# Fitting a nanobody to a DUF2267 protein

Greasy side chains and charged ones sit close together on this mostly helical site. A binder has to cover the first kind without stranding the second, since burying a charge costs energy unless a partner replaces the water it loses.

The target is a DUF2267 domain-containing protein from Archangiaceae: MSLKISREQMQAMVQNSEAMFLTALERLVRSEHAAVVADLPAELLQEMLRQACAAAKRYGMADPPDIAGFVMLMFEFGPQFHEHPAIHAVLTETSLPAHQRLQAVARNTAEPVWRAVEATLHKQRWFEGD

The starting binder is a 117-residue nanobody: DVQLVESGGGVVQPGGSLRLSCVASGYLRLFSQLGWYRQAPGKEREKVAHINKDGTASYADSAKGRFTISRDESKNTVYLQMNSLRPEDTAAYYCRARLFFPLGDYWGQGTLVTVSS

In silico complex, binder last:
Amino acid sequence: MSLKISREQMQAMVQNSEAMFLTALERLVRSEHAAVVADLPAELLQEMLRQACAAAKRYGMADPPDIAGFVMLMFEFGPQFHEHPAIHAVLTETSLPAHQRLQAVARNTAEPVWRAVEATLHKQRWFEGD
Amino acid sequence: DVQLVESGGGVVQPGGSLRLSCVASGYLRLFSQLGWYRQAPGKEREKVAHINKDGTASYADSAKGRFTISRDESKNTVYLQMNSLRPEDTAAYYCRARLFFPLGDYWGQGTLVTVSS
Repeated sequence: MSLKISREQMQAMVQNSEAMFLTALERLVRSEHAAVVADLPAELLQEMLRQACAAAKRYGMADPPDIAGFVMLMFEFGPQFHEHPAIHAVLTETSLPAHQRLQAVARNTAEPVWRAVEATLHKQRWFEGD
Repeated sequence: DVQLVESGGGVVQPGGSLRLSCVASGYLRLFSQLGWYRQAPGKEREKVAHINKDGTASYADSAKGRFTISRDESKNTVYLQMNSLRPEDTAAYYCRARLFFPLGDYWGQGTLVTVSS
């Protein structure tokens, strides 16, 4: 049974501390992407989550649900999914709020783009110099 | 935008079978869960069946043993095979897709199933 977290619960957790937010993200990732993270030590996963949050923030994502959505995409399609030119163009469309950009990536990115991103999974790196 | 288009509904006699189809726009791997719900006149919408990304299916008690949910990633389609249909299965059947939190839940427009003699 997967853990379900509402948008309101996620925002309350960030208001309390970054540590609480990272704990909630870890639970969410273990629930939604169990196969990807099953064998990872908790300390490594926490560092991956910090890196994922930093990447989301570089795109101007500030609200916890937007950061969480970006993080979930990183665990599904790889830490560099956002670097594909078609996805990057949508993520950098600054005339739209961050949640709308993220929704557009998830909803409107063509299947061949996602397949191209998946084809690079084995080359993608979570950490600089990896 | 995510769009879900159901088909396969109709009128069938008790004991009959129908196969519902739901074609999803977008990439099926984006959906953490796909499923079927139904709403009979005067009743609340209820779960019929879900299928997760890993292929694990779950069913409401009313559907177990008679209905089978499946998916075909090559066609971006989820199916509900309904066998041994009963009058109480009469309802509008809705396809639902859940993207990863918090990206949202999406519903189709529904397809009507009527089981009557």

All structures and outcomes here are computed, not measured in a lab. Numbering runs sequentially along each chain, with no antibody scheme. Each trial edits the baseline, the best binder so far, and its edits carry forward only if it improves on that baseline.

## F100Y/L103Y

Both edits fall in the binder's CDR3 loop. F100 rests against target H33, M72 and E76, while L103 touches target L102 and hydrogen-bonds through its backbone to target Q103.

F100Y/L103Y appears detrimental to predicted binding. No reliable pose emerges. Added hydroxyls and bulk may fit poorly here, but either edit could be responsible.

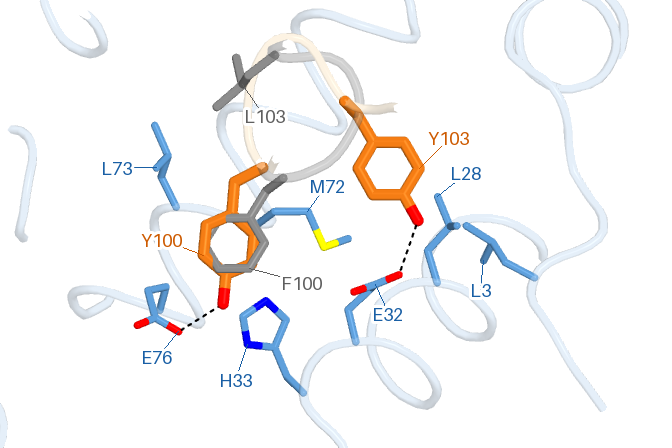
F100Y/L103Y near target H33, M72 and E76, with old side chains in gray, new ones in orange and target residues in blue. Throughout, dashed lines are the polar contacts of just the one model drawn; the text goes by what most predictions agree on, which may be fewer bonds.

## Y27N/L30F

In CDR1, Y27 lies against target F77, E111, W114, R115 and E118, hydrogen-bonding to the last. L30 meets target F77, A106 and W114.

The Y27N/L30F variant shows poorer predicted binding, and its placement is uncertain. Asparagine gives up a broad aromatic face and phenylalanine needs more room, so both are plausible causes.

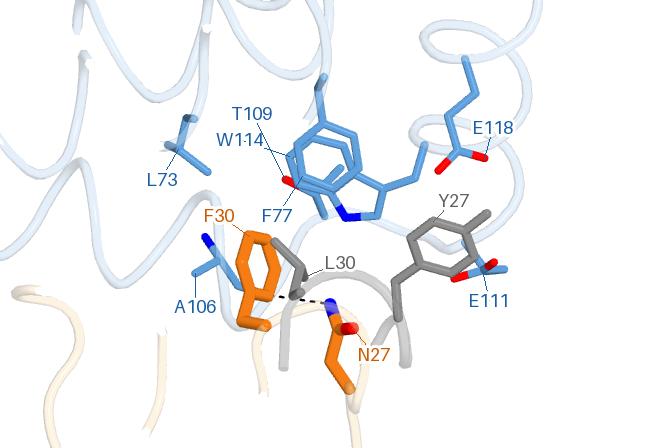
Y27N/L30F beside target F77, A106, W114 and E118.

## L30F/F101G

This trial enlarges L30, next to target F77, A106 and W114, and removes the ring of CDR3's F101, which contacts target S6, R7, M10, L28 and A68.

L30F/F101G may leave the binder far less potent than the baseline, by prediction. The complex is too uncertain to read. Glycine probably sacrifices packing and loosens the loop, though L30F may contribute.

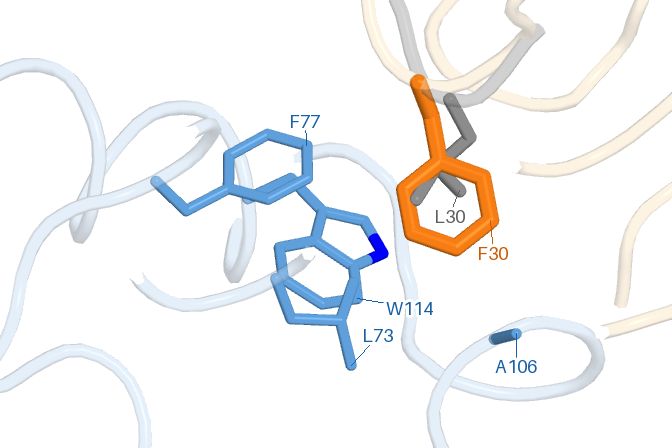
L30F among target L73, F77, A106 and W114.

## Y27F/L103M

Y27F removes the hydroxyl from a residue that hydrogen-bonds to target E118. L103M puts a flexible, unbranched side chain where leucine touches target L102.

Together they are predicted to make the nanobody bind worse, with no dependable pose. Losing the hydrogen bond could matter, but so could losing leucine's shape.

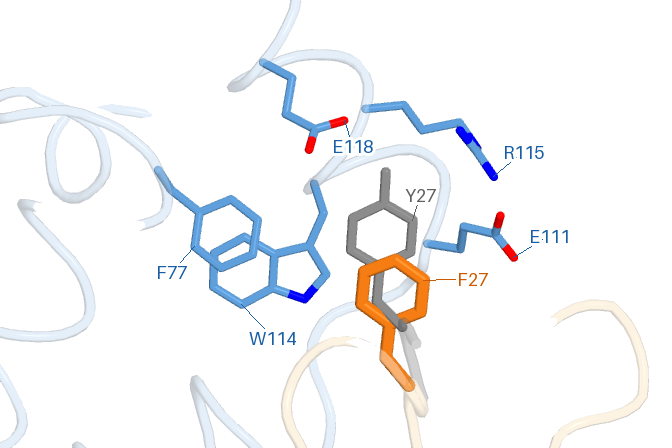
Y27F beside target F77, W114 and E118.

## S32R/F101Y

CDR1's S32 only grazes target E32. F101, packed against target S6, R7, M10, L28 and A68, receives a hydroxyl.

With S32R/F101Y, the modelled hold on the target is about unchanged, and the baseline stays. Binder R32 forms a salt bridge with target E32, but binder R98 loses its own. Y101 keeps target S6, L28 and A68 while leaving R7 and M10, and the binder's hydrogen bonds to target Q103 disappear. Gains and losses may simply cancel.

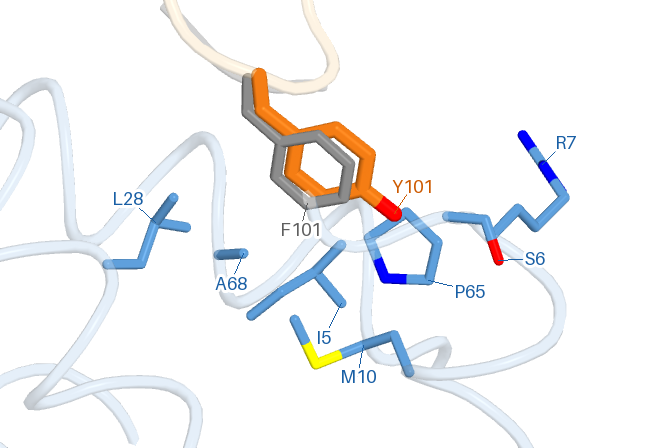
F101Y among target S6, R7, M10, L28 and A68.

## F101M/L103M

Methionine replaces both F101, whose partners include target M10 and L28, and L103, which touches target L102.

The pair seems to hurt predicted binding and yields no trustworthy pose. Both positions stay hydrophobic, which suggests that shape also matters at one or both.

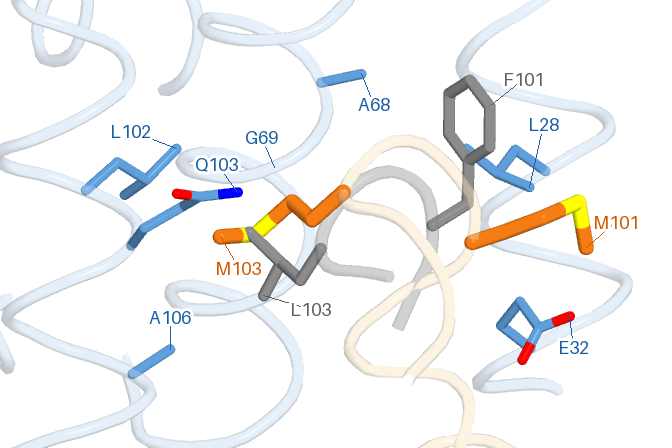
F101M/L103M near target L28, A68, L102 and Q103.

## Y27H/S32H

Histidine replaces Y27, on the target patch around F77 and W114, and S32, at the fringe of target E32.

Y27H/S32H appears roughly inconsequential for predicted binding and is not kept. H27 still packs against target F77, E111 and W114, and hydrogen-bonds to E111 and E118. H32 leans on target E32. Histidine may stand in for tyrosine because it offers both a ring and a hydrogen-bond donor, although S32H could be masking a cost.

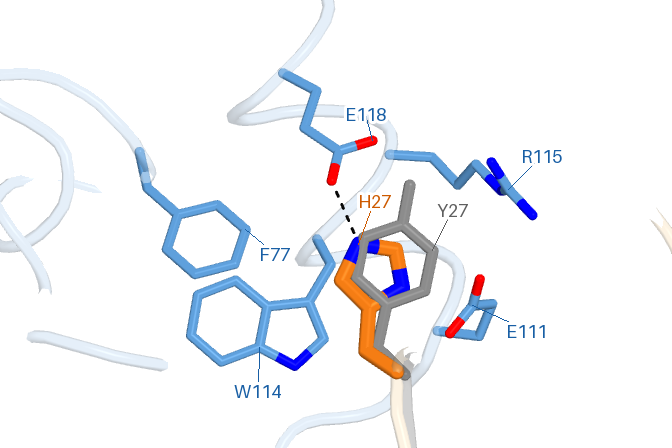
Y27H beside target F77, E111, W114 and E118.

## K53P/R98W

CDR2's K53 forms a salt bridge with target E76, and CDR3's R98 forms one with target E32.

The K53P/R98W variant shows poorer computed binding, with no convincing placement. Removing positive charges that face glutamates is a likely cause, though proline's backbone restriction or tryptophan's bulk could also be to blame.

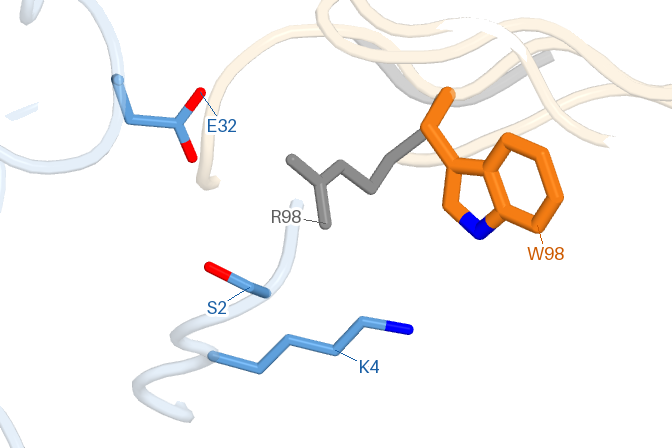
R98W near target S2, K4 and E32.

## F100T/G104L

F100T shrinks the CDR3 side chain that rests on target H33, M72 and E76. G104L adds one where glycine makes no steady contact.

Predictions suggest that F100T/G104L renders the binder far more potent, and it becomes the baseline. L104 packs against target Q103, A106 and R107, while T100's backbone hydrogen-bonds to target R7. Binder framework residues E73 and N76 now reach target R115 and E111 respectively, and binder L30 leaves target F77 and W114.

Such scattered changes suggest that the nanobody has resettled. Leucine may cover unused surface while threonine lets the loop shift, but neither can be credited alone.

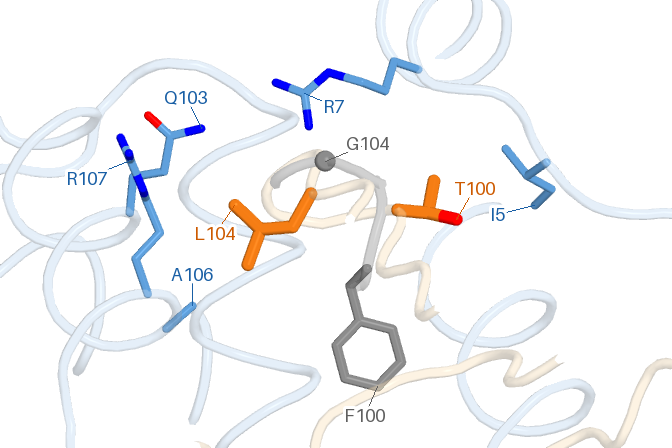
F100T/G104L near target R7, Q103, A106 and R107, with the old binder laid onto the new pose.

## L30V/S32R

In this baseline, L30 touches only target A106, and S32 still just brushes target E32.

L30V/S32R is expected to make the nanobody bind far worse. Yet V30 contacts target F77, A106 and W114, and binder R32 forms a salt bridge with target E32. These added contacts do not explain the drop.

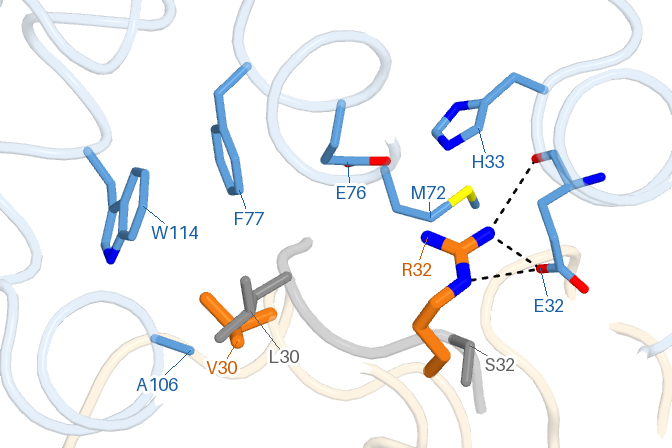
L30V/S32R near target E32, F77, A106 and W114.

## Y27M/L104W

Y27M removes the ring lying on target F77 and W114. L104W enlarges the side chain against target Q103, A106 and R107.

With these edits, the predicted hold loosens sharply and the pose becomes unreliable. Methionine cannot reproduce tyrosine's flat face and hydroxyl, and tryptophan may be too large. Their effects cannot be separated.

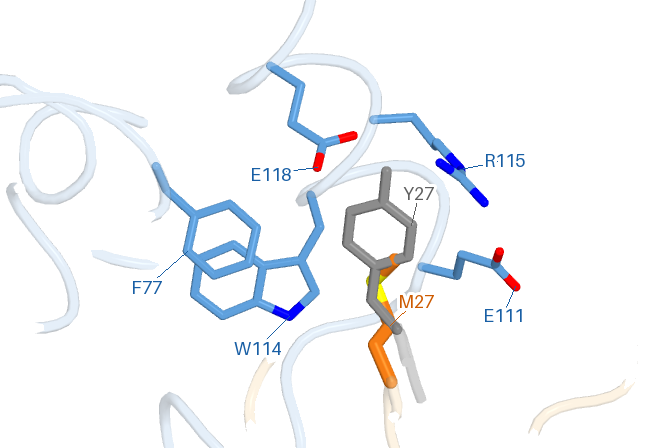
Y27M beside target F77, W114 and E118.

## R29H

CDR1's R29 forms salt bridges with target E76 and E118 and hydrogen-bonds to the backbone of E76.

R29H seems to hurt modelled binding. H29 packs against and hydrogen-bonds to target E76, but loses E118 and the salt bridges. Histidine is probably too short, and too seldom charged, to serve both glutamates.

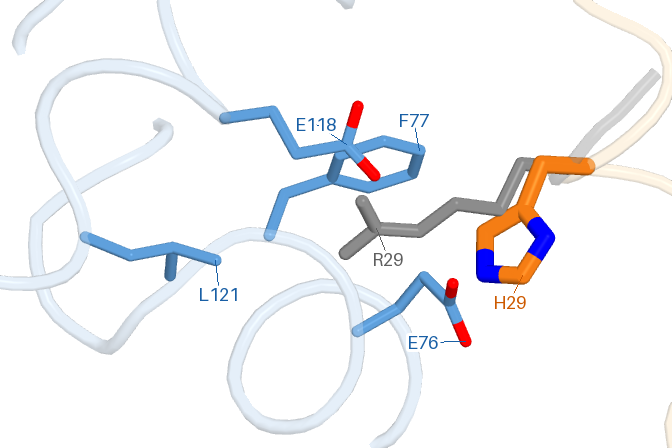
R29H near target E76, F77 and E118.

## R29K

Lysine now replaces the same arginine, which spans target E76 and E118.

R29K appears beneficial to predicted binding and joins the baseline. K29 retains the salt bridges, though the hydrogen bond to E76's backbone goes, as do contacts from binder L103 and L104 to target Q103. Keeping a long, charged side chain likely explains its advantage over histidine. The contacts do not show why it beats arginine.

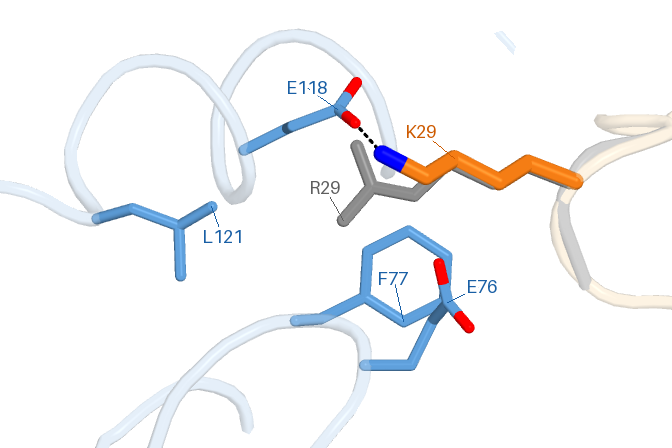
R29K near target E76, F77 and E118.

## P102L

CDR3's P102 now sits against target L102, Q103 and A106.

The P102L variant shows far poorer predicted binding. The new leucine touches target L102 and makes a backbone hydrogen bond to Q103, but neither it nor binder L104 packs on target A106. Binder D1 also loses its backbone pairing with target R107. Proline's rigid ring may be what holds the loop in a fitting shape.

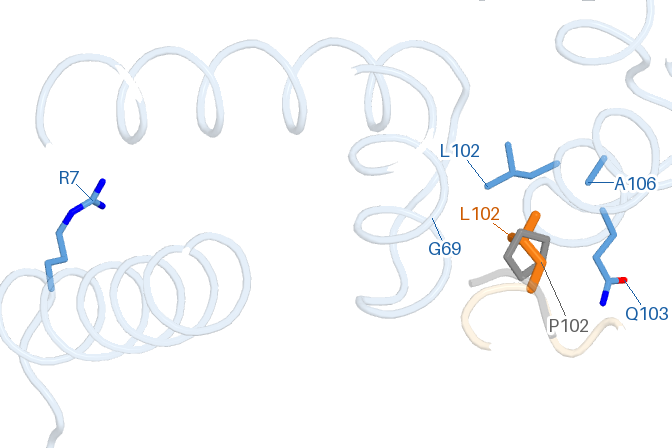
P102L beside target L102, Q103 and A106.

## T56D/P102L

T56D adds a negative charge at a CDR2 position with no steady target contact. P102L again replaces the proline against target L102, Q103 and A106.

The pair may leave the binder far less potent, according to the prediction. D56 finds no steady partner, the losses at target A106 and R107 recur, and binder F101 leaves target L28. P102L alone causes a large drop, so it is the likely driver.

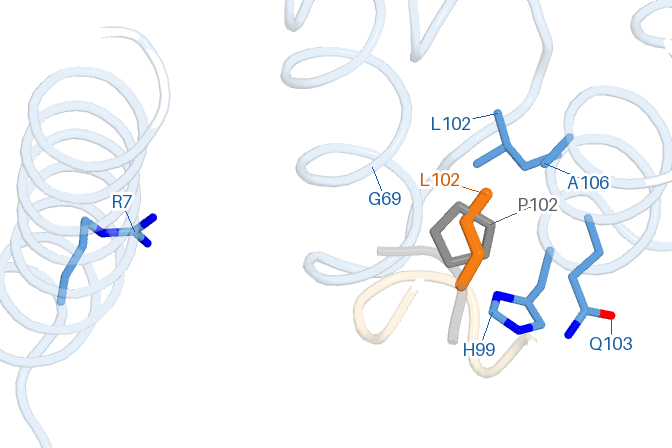
P102L near target H99, L102, Q103 and A106.

## What this target wants

The best design overall carries R29K/F100T/G104L: DVQLVESGGGVVQPGGSLRLSCVASGYLKLFSQLGWYRQAPGKEREKVAHINKDGTASYADSAKGRFTISRDESKNTVYLQMNSLRPEDTAAYYCRARLTFPLLDYWGQGTLVTVSS

It has a confidently modelled interface and is predicted to bind far better than the start.

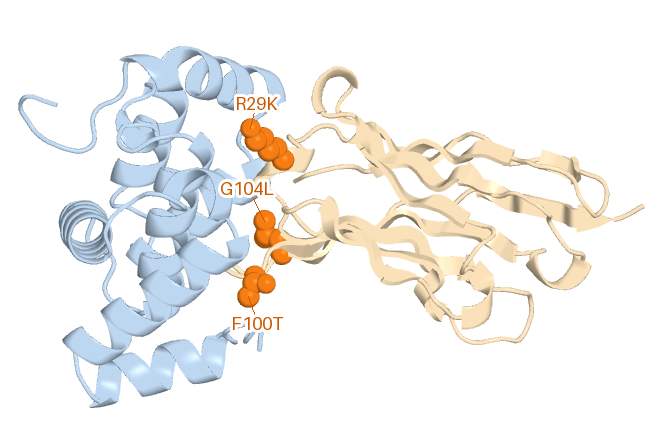
The final complex, with the target in pale blue, the binder in pale orange and side chains that differ from the start as orange spheres.

In CDR1, the predictions favor a hydrogen-bonding ring at 27, against target F77, W114 and E118, and leucine at 30. Position 29 needs a long, positive side chain for target E76 and E118, with lysine preferred. Binder K53 adds charge at target E76, while framework residues D1, E73 and N76 supply polar contacts along the target's R107 to R115 stretch.

In CDR3, they favor an aromatic at 101 against target M10, L28 and A68, proline at 102 and leucine at 103. Threonine at 100 and leucine at 104 are favored as a pair, with L104 covering target A106 and R107.

The clearest edits to avoid are P102L and R29H. Removing the rings at 27 or 101, enlarging 30 or 104, and stripping the charges at 53 and 98 also look risky, though that evidence comes only from paired edits.